Scientist: Which surface does this nanobody cover on its target, an IrrE N-terminal-like domain-containing protein from Spirochaetia?

The target sequence is: MPVIDREYINELAEHISESLDLSIPVSLEQVVTKLGGELSRQKLPESVDAIIYKMGDAFQIVISEDSKAGNRDRFSIAHELGHLFLHMGYLIDPEKWASTPEYKDSVYLRYGYSEEEFEANEFAAALLMPRSAYAAAVEKYTVAGRCDVAKLADHFQVSKKAALIRGRWLGIFRWQ

The starting nanobody is: EVQLVESGGGLVQAGGSLRLSCVASGITISKDILAWYRQPPGNERDWVATILGGLTNYADSVKGRFTVSRDNAKNTLYLQMNSLEPEDTATYYCWDRTRKIWGQGTLVTVSS

In silico complex, binder last:
């Protein structure tokens, strides 16, 4: 599959956020509900945090019952929403949606490092930490030339690692 | 009253062009996921194009020939149809996916 442009991914997330009238910090339960999907907790295979699958003309995101990290769950849900829009075509590309396999085939293709997994991560970051809001938060939480990454991460309700990676890809923080 | 009203349909020769309009009233569509669908005679409605903000997607059968656009100041969705073929004959509908509202349709007939 061709690599999806990072600018496209960020624009899509921004437009979805506007269409759904989302605010920071983003409520993933509200997003899933507004999109017509369902969110549930079930036992999942070892090392699986979340899955998404097509269910008729709708979708379901299942979070592992064994997850103990709330902010980790938020990123995992946003990651699956990235697959929903970018790789399954939900609401955006009905031809791609029609060709999307149901349960199981779509669930287990997402493990490992693939172009699609990087794209879904970019979408998750863009949805939870929109570019303009992120830049504003960095300015707010920078004192004497140093950004308080813990406050930045708390502002968006994401992990410090997710907040740092976002800043590096946006060109705000140095790599490393 | 909330309405989507299509216009611009008509009879056109193969190879010709038409521009369809869909004017929204009672709502502001600038943030909505909007689409064009078409229903050929005796068939189901088929997806044509989707627009969300500045992002567009097209059915394979119309890529390169049709362009969807939006004028937020006029609260209007457009479909520019070029290089029309007899297979494009259908009633064309605008669809506000966000609000789940259909327009009433405008008939396009492409003669050979």
């Amino acid at each position: 599959m061709p690599v999806i442009d990072r600018e496209y991914i960020n624009e899509l997330a921004e437009h979805i956020s506007e269409s759904l009238d989302l605010s920071i910090p983003v409520s993933l339960e509200q997003v899933v509900t507004k999109l017509g999907g369902e969110l549930s907790r079930q036992k999942l295979p070892e090392s699986v945090d979340a899955i998404i699958y097509k269910m008729g003309d709708a979708f379901q995101i299942v979070i592992s019952e064994d997850s103990k990290a709330g902010n980790r769950d938020r990123f995992s849900i946003a990651h699956e929403l990235g697959h929903l829009f970018l790789h399954m075509g939900y609401l955006i590309d009905p031809e791609k949606w029609a060709s999307t396999p149901e349960y199981k085939d779509s669930v287990y293709l997402r493990y490992g490092y693939s172009e699609e997994e990087f794209e879904a991560n970019e979408f998750a970051a863009a949805l939870l930490m929109p570019r303009s809001a992120y830049a504003a938060a960095v300015e707010k939480y920078t004192v004497a030339g140093r950004c308080d990454v813990a406050k930045l991460a708390d502002h968006f309700q994401v992990s410090k690692k997710a907040a740092l990676i976002r800043g590096r890809w946006l060109g705000i923080f140095r790599w490393q | 009253e909330v309405q989507l009203v299509e216009s611009g349909g008509g009879l056109v020769q193969a190879g010709g062009s038409l521009r369809l309009s869909c004017v929204a009233s009672g709502i502001t569509i600038s943030k909505d996921i909007l689409a064009w669908y078409r229903q050929p005679p005796g068939n189901e409605r088929d997806w044509v194009a989707t627009i969300l903000g500045g992002l567009t997607n097209y059915a394979d059968s119309v890529k390169g020939r049709f362009t969807v656009s939006r004028d937020n100041a006029k609260n209007t969705l457009y479909l520019q149809m070029n290089s029309l073929e007899p297979e494009d004959t259908a009633t064309y509908y605008c669809w506000d996916r966000t609000r789940k509202i259909w327009g009433q349709g405008t008939l396009v007939t492409v003669s050979s």

Colleague: It covers a helical face running from target Y8 to S19, plus the loop L91 to D93 and the helical P94 and E95 just beyond. The structures and binding effects discussed here are all computed predictions, with nothing measured. Numbering is sequential along each chain and follows no antibody scheme. Each mutant is compared with the parent sequence, meaning the best design so far.

Scientist: What does G53N do in the binder's CDR2?

Colleague: It is predicted to be harmful. Binder G53 only grazes target H15, and with asparagine there the nanobody has no reliably placed pose. The loop may need glycine's small size or backbone freedom, though that is an inference.

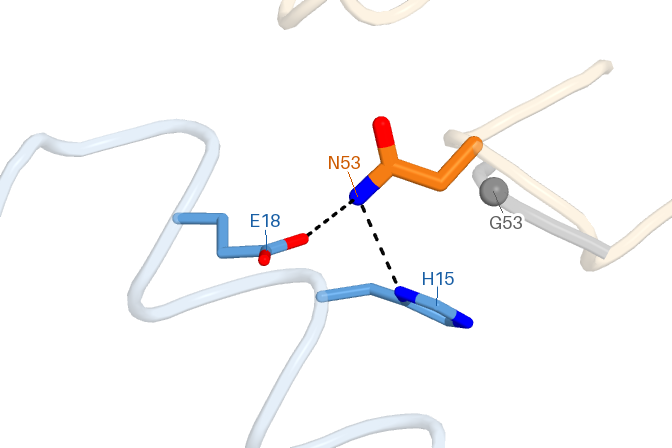
G53N is shown with the old residue in gray, the new side chain in orange, and target H15 and E18 in blue. Each close-up shows one of several predicted models, with close polar atoms joined by dashes; the description keeps to bonds found in a majority of the models.

Scientist: And T50I/L55F, also in CDR2?

Colleague: That mutant comes out behind in the prediction. Binder I50 adds target L91 to threonine's contact with I92. Binder F55 keeps target Y8 and H15 and reaches I92, but gives up leucine's contacts with E11 and L12. Binder R97 gains a hydrogen bond to target Y90, while binder I33 leaves L91 and W47 leaves D93. The added bulk may unsettle the fit.

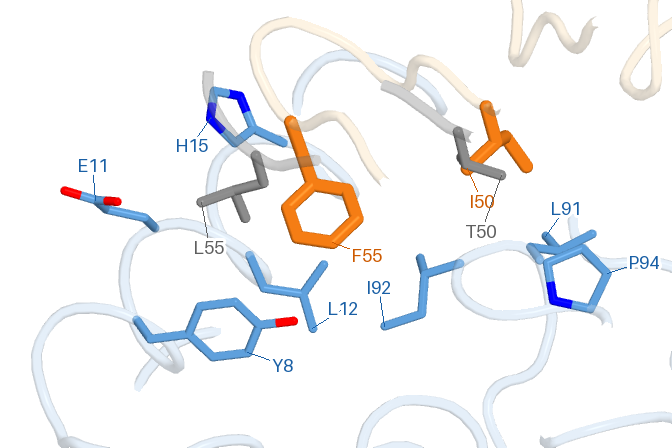
T50I/L55F is shown with target Y8, E11, L12, H15, L91, I92 and P94.

Scientist: How about T28S/T98L, in CDR1 and CDR3?

Colleague: It comes out far ahead in the prediction and becomes the parent sequence. Binder position 28 has no lasting contact either way. Binder T98 brushes target S19, whereas L98 also lightly reaches L20, K34 and L91, and binder R97 gains a hydrogen bond to the L91 backbone. Leucine plausibly suits this partly hydrophobic edge, but its contacts are faint and neither substitution is tested alone.

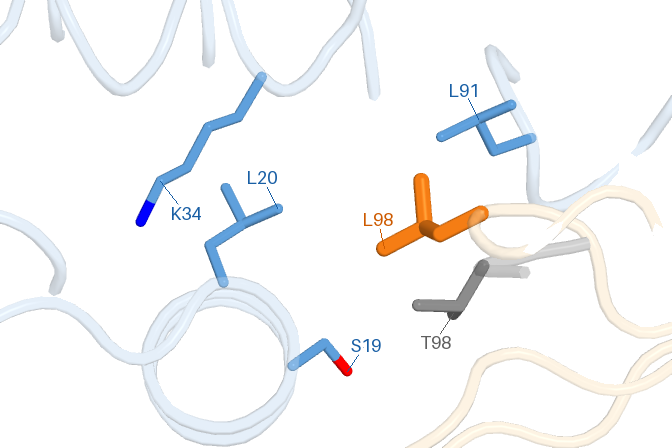
T98L is shown among target S19, L20, K34 and L91.

Scientist: What happens with L55E in CDR2?

Colleague: It is predicted to be very harmful. Binder L55 lies against Y8, E11, L12 and H15 on the target helix, and the mutant has no dependable pose. Glutamate would put a negative charge on a largely nonpolar patch beside the acidic E11, which is a likely reason.

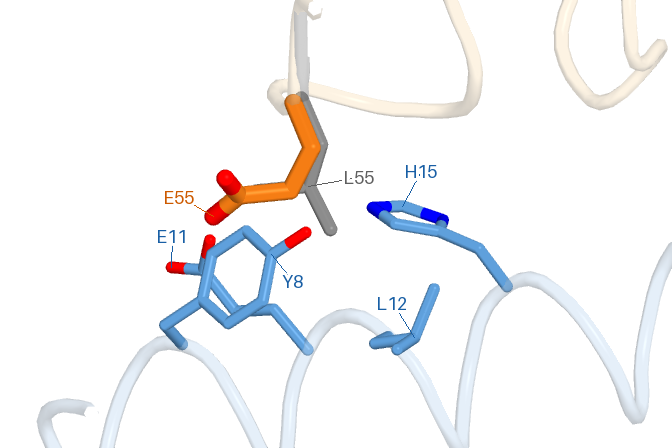
L55E is laid onto the earlier design's pose beside target Y8, E11, L12 and H15.

Scientist: What about the CDR2 neighbours together, G53N/G54E?

Colleague: The pair falls behind in the prediction. Both glycines only skim target H15. Binder N53 now rests against it and forms a hydrogen bond, E54 still hardly meets it, and binder N57 gains a bond to the target I92 backbone. These gains don't explain the setback.

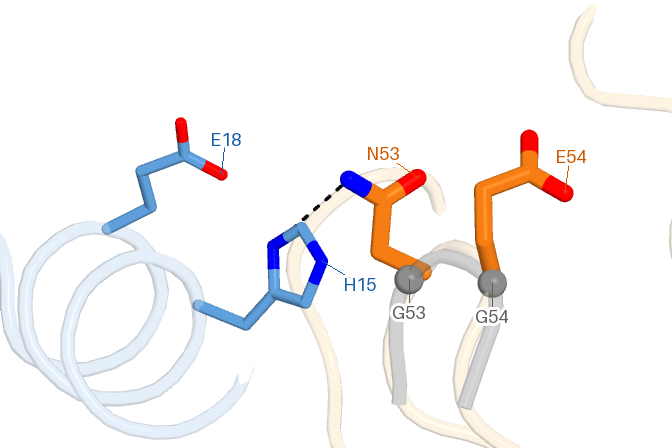
G53N/G54E appears beside target H15 and E18.

Scientist: And T50I/G53S in the same loop?

Colleague: The prediction puts it far behind. In the current parent sequence, binder T50 both touches target I92 and hydrogen bonds to its backbone. Isoleucine, lacking a hydroxyl, keeps only the packing. Binder S53 bonds to target H15 and N57 to the I92 backbone, but binder I33, W47 and L52 lose target L91, D93 and I16 respectively. The new bonds apparently don't compensate.

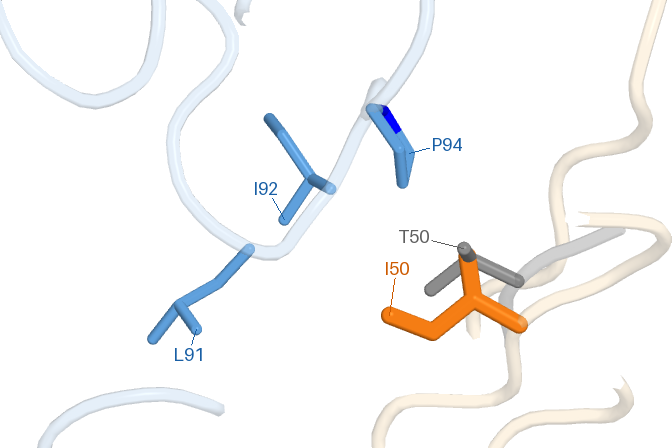
T50I is shown next to target L91, I92 and P94.

Scientist: How does I33E/L55I fare, across CDR1 and CDR2?

Colleague: It is predicted to be strongly harmful. Binder I33 normally sits on target L91 and L55 on the helix, but this mutant cannot be placed with confidence. A charge beside L91 could be costly, as could isoleucine's different branching against the helix. The two effects can't be separated.

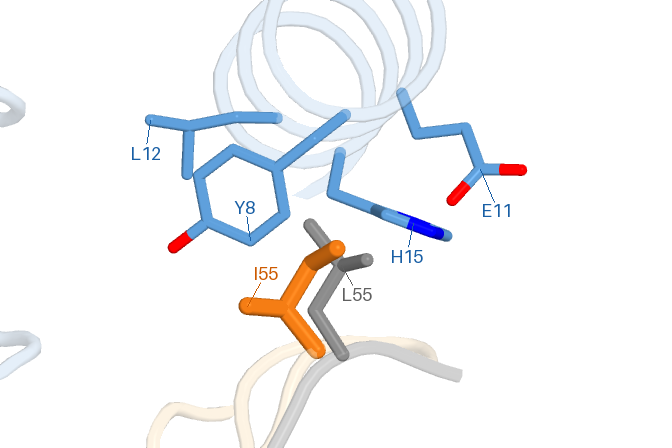
L55I is shown with target Y8, E11, L12 and H15.

Scientist: What of T50W/R97L, in CDR2 and CDR3?

Colleague: That comes out far behind in the prediction. Binder W50 retains both the packing and the backbone bond with target I92. Binder L97 still touches target L91 but lacks arginine's bond to its backbone. Although binder N57 gains a bond to I92, binder K31, I33 and W47 lose their packing with target E18, L91 and D93 respectively. Perhaps the large ring pushes the surfaces out of register.

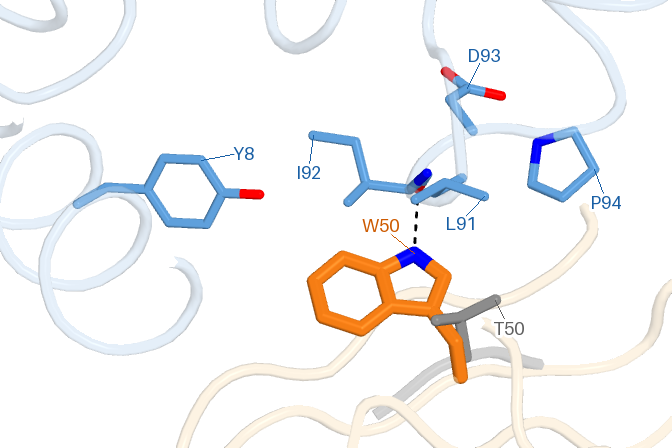
T50W appears with target Y8, L91, I92, D93 and P94.

Scientist: And D32G/T50Y, in CDR1 and CDR2?

Colleague: It is predicted to do considerable harm. Binder D32 only grazes target S19, while T50 holds I92, and the mutant's pose is too uncertain to compare. Tyrosine may crowd the target loop, or glycine may loosen CDR1.

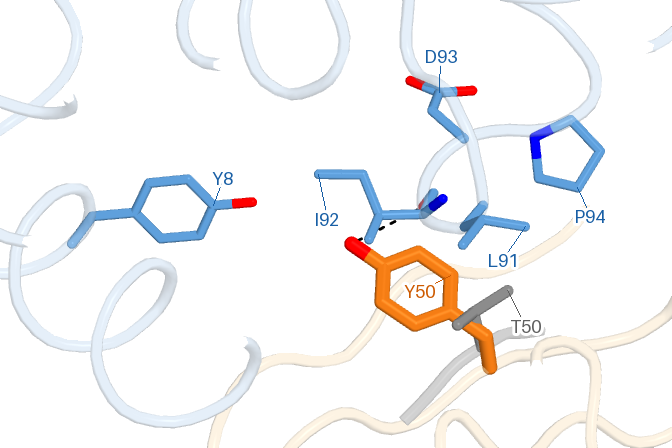
T50Y is shown alongside target Y8, L91, I92, D93 and P94.

Scientist: What does T50L/G53V do in CDR2?

Colleague: It lands far behind in the prediction. Binder L50 touches target I92 and P94 without threonine's hydrogen bond, and V53 meets H15 and E18, where glycine just skims H15. Binder N57 gains a bond to the I92 backbone, but L55 loses target E11 and H15, and W47 loses D93. The new hydrophobic contacts seem to come at the expense of existing ones.

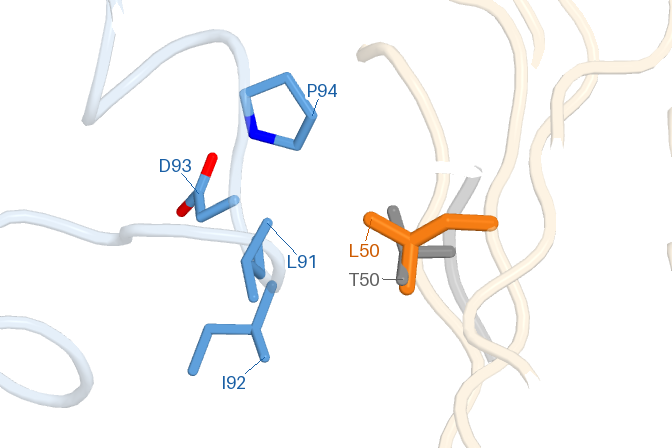
T50L is drawn with target L91, I92, D93 and P94.

Scientist: How about K31Q/A59Y, in CDR1 and CDR2?

Colleague: This mutant is predicted to be very harmful. Binder Q31 preserves lysine's contacts with target E18 and S19. Binder Y59 presses on target E95, which alanine scarcely reaches, and R97 gains target P94. However, binder D60 loses its backbone hydrogen bond to E95, and N57 comes away from target I92. That casts suspicion on the tyrosine without isolating it.

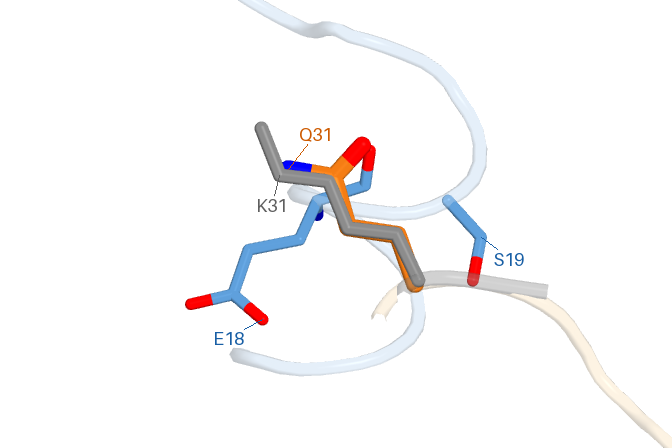
K31Q is shown beside target E18 and S19.

Scientist: And R97N alone, in CDR3?

Colleague: It is predicted to be helpful and joins the parent sequence. Binder N97 still lies against target L91, though without arginine's bond to its backbone. The bond to the target I92 backbone passes from binder T50 to N57. A shorter, neutral side chain may sit more comfortably by this hydrophobic loop, but the contacts don't clearly explain the gain.

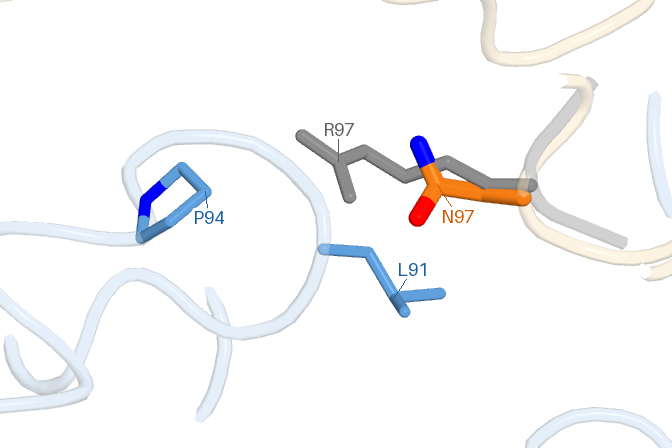
R97N appears near target L91 and P94.

Scientist: What happens with G54T/N57Y in CDR2?

Colleague: It comes out ahead in the prediction, and both substitutions are carried forward. Where glycine hardly meets target H15, binder T54 hydrogen bonds to it through both backbone and side chain. Binder Y57 stays against target I92 and adds packing and a hydrogen bond with Y8, while T50 takes back the I92 backbone bond from position 57. Tyrosine seems suited to bridging helix and loop, though the credit belongs to the pair.

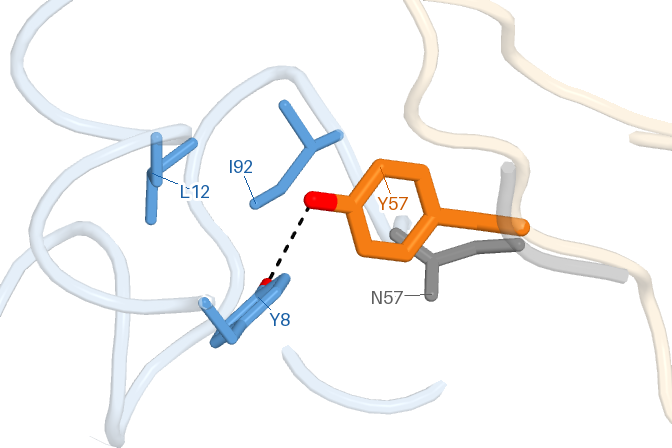
N57Y is shown with target Y8, L12 and I92.

Scientist: And G53N/Y57N in that loop?

Colleague: It is predicted to be harmful. Binder N53 meets target H15 more fully than glycine does, but N57 trades tyrosine's contacts with Y8 and I92 for a bond to the I92 backbone. Backbone hydrogen bonds also disappear between binder T50 and target I92, T54 and H15, and N97 and L91, the last being present in the current parent sequence. Either substitution could be responsible.

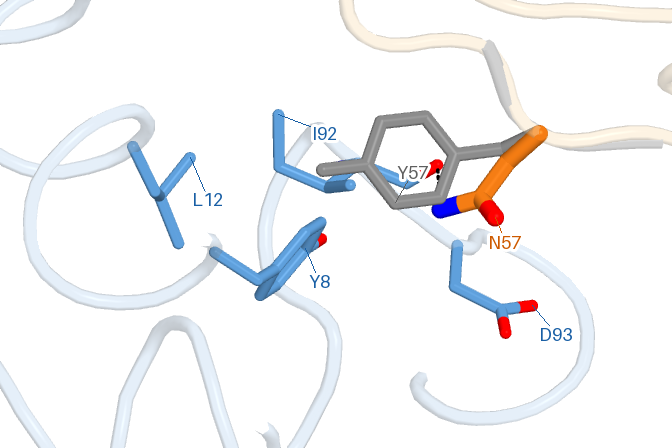
Y57N is drawn beside target Y8, L12, I92 and D93.

Scientist: How does T54G/N97Q do, in CDR2 and CDR3?

Colleague: It is predicted to be harmless, with no real gain, so the parent sequence stays. Binder G54 gives up threonine's bonds to target H15. Binder Q97 keeps the packing against target L91 but not the backbone bond, and L98 settles onto target S19. Those bonds may be dispensable, or the changes may offset each other.

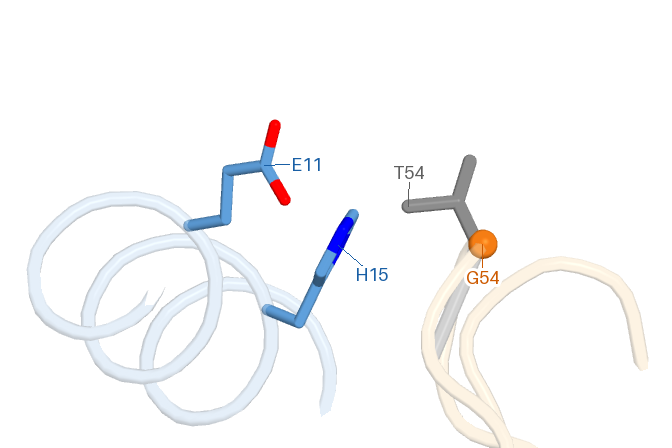
T54G appears with target E11 and H15.

Scientist: What about K31S in CDR1?

Colleague: It comes out about level in the prediction and is not kept. Like lysine, binder S31 touches target E18 and makes a backbone hydrogen bond to S19, while binder L98 gains packing with S19. The positive charge therefore seems unnecessary, despite the nearby glutamate.

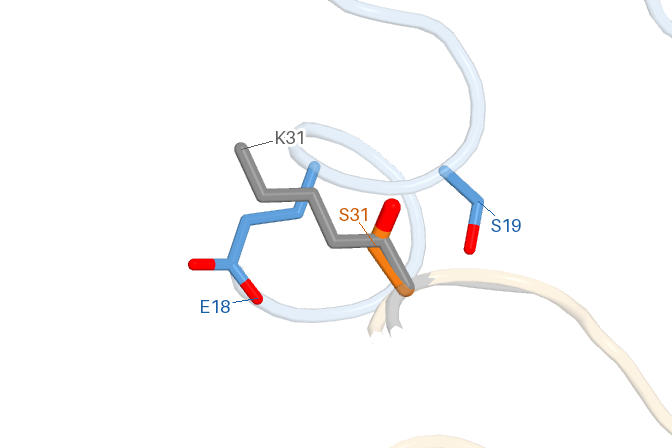
K31S is shown next to target E18 and S19.

Scientist: Which design is best overall?

Colleague: The one carrying T28S/G54T/N57Y/R97N/T98L. It comes out far ahead of the start in the prediction, with a confidently modelled interface.

Its sequence is: EVQLVESGGGLVQAGGSLRLSCVASGISISKDILAWYRQPPGNERDWVATILGTLTYYADSVKGRFTVSRDNAKNTLYLQMNSLEPEDTATYYCWDNLRKIWGQGTLVTVSS

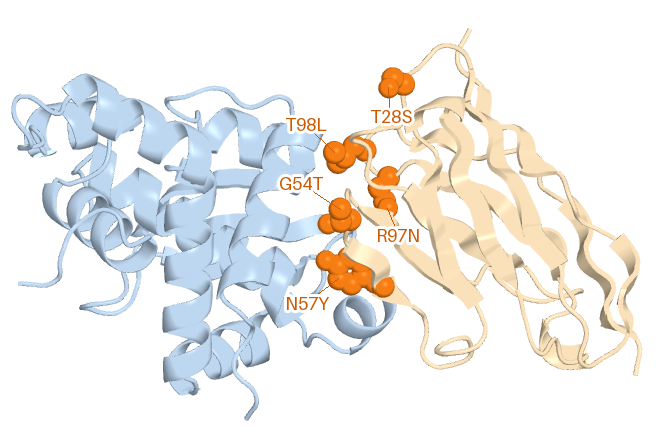
The whole final complex shows the target in pale blue and the binder in pale orange, with side chains that differ from the start as orange spheres.

Scientist: So what does this target want from a binder?

Colleague: The predictions favor well-fitted hydrophobic side chains on both helix and loop. Binder L52 covers target H15 and I16, L55 covers Y8, L12 and H15, and I33 covers L91. The binder's framework W47 lies across target D93 to E95, and its aromatic Y57 links target Y8 and I92. Leucine at binder position 98 is favored too, at least together with S28.

Beside the target loop, they favor small, neutral polar residues, with binder T50 and N97 bonding to the backbones of target I92 and L91. Binder K31 and D60 add backbone hydrogen bonds to target S19 and E95. There seems to be some latitude at binder position 31, and at 54 and 97 when changed together.

They argue against glutamate at binder position 55, and possibly at 33. They also favor keeping G53 and T50: every mutant replacing either falls behind, although T50 is only ever replaced alongside another substitution. Extra bulk or an extra hydrogen bond tends to bring no predicted benefit when it displaces the packing around it.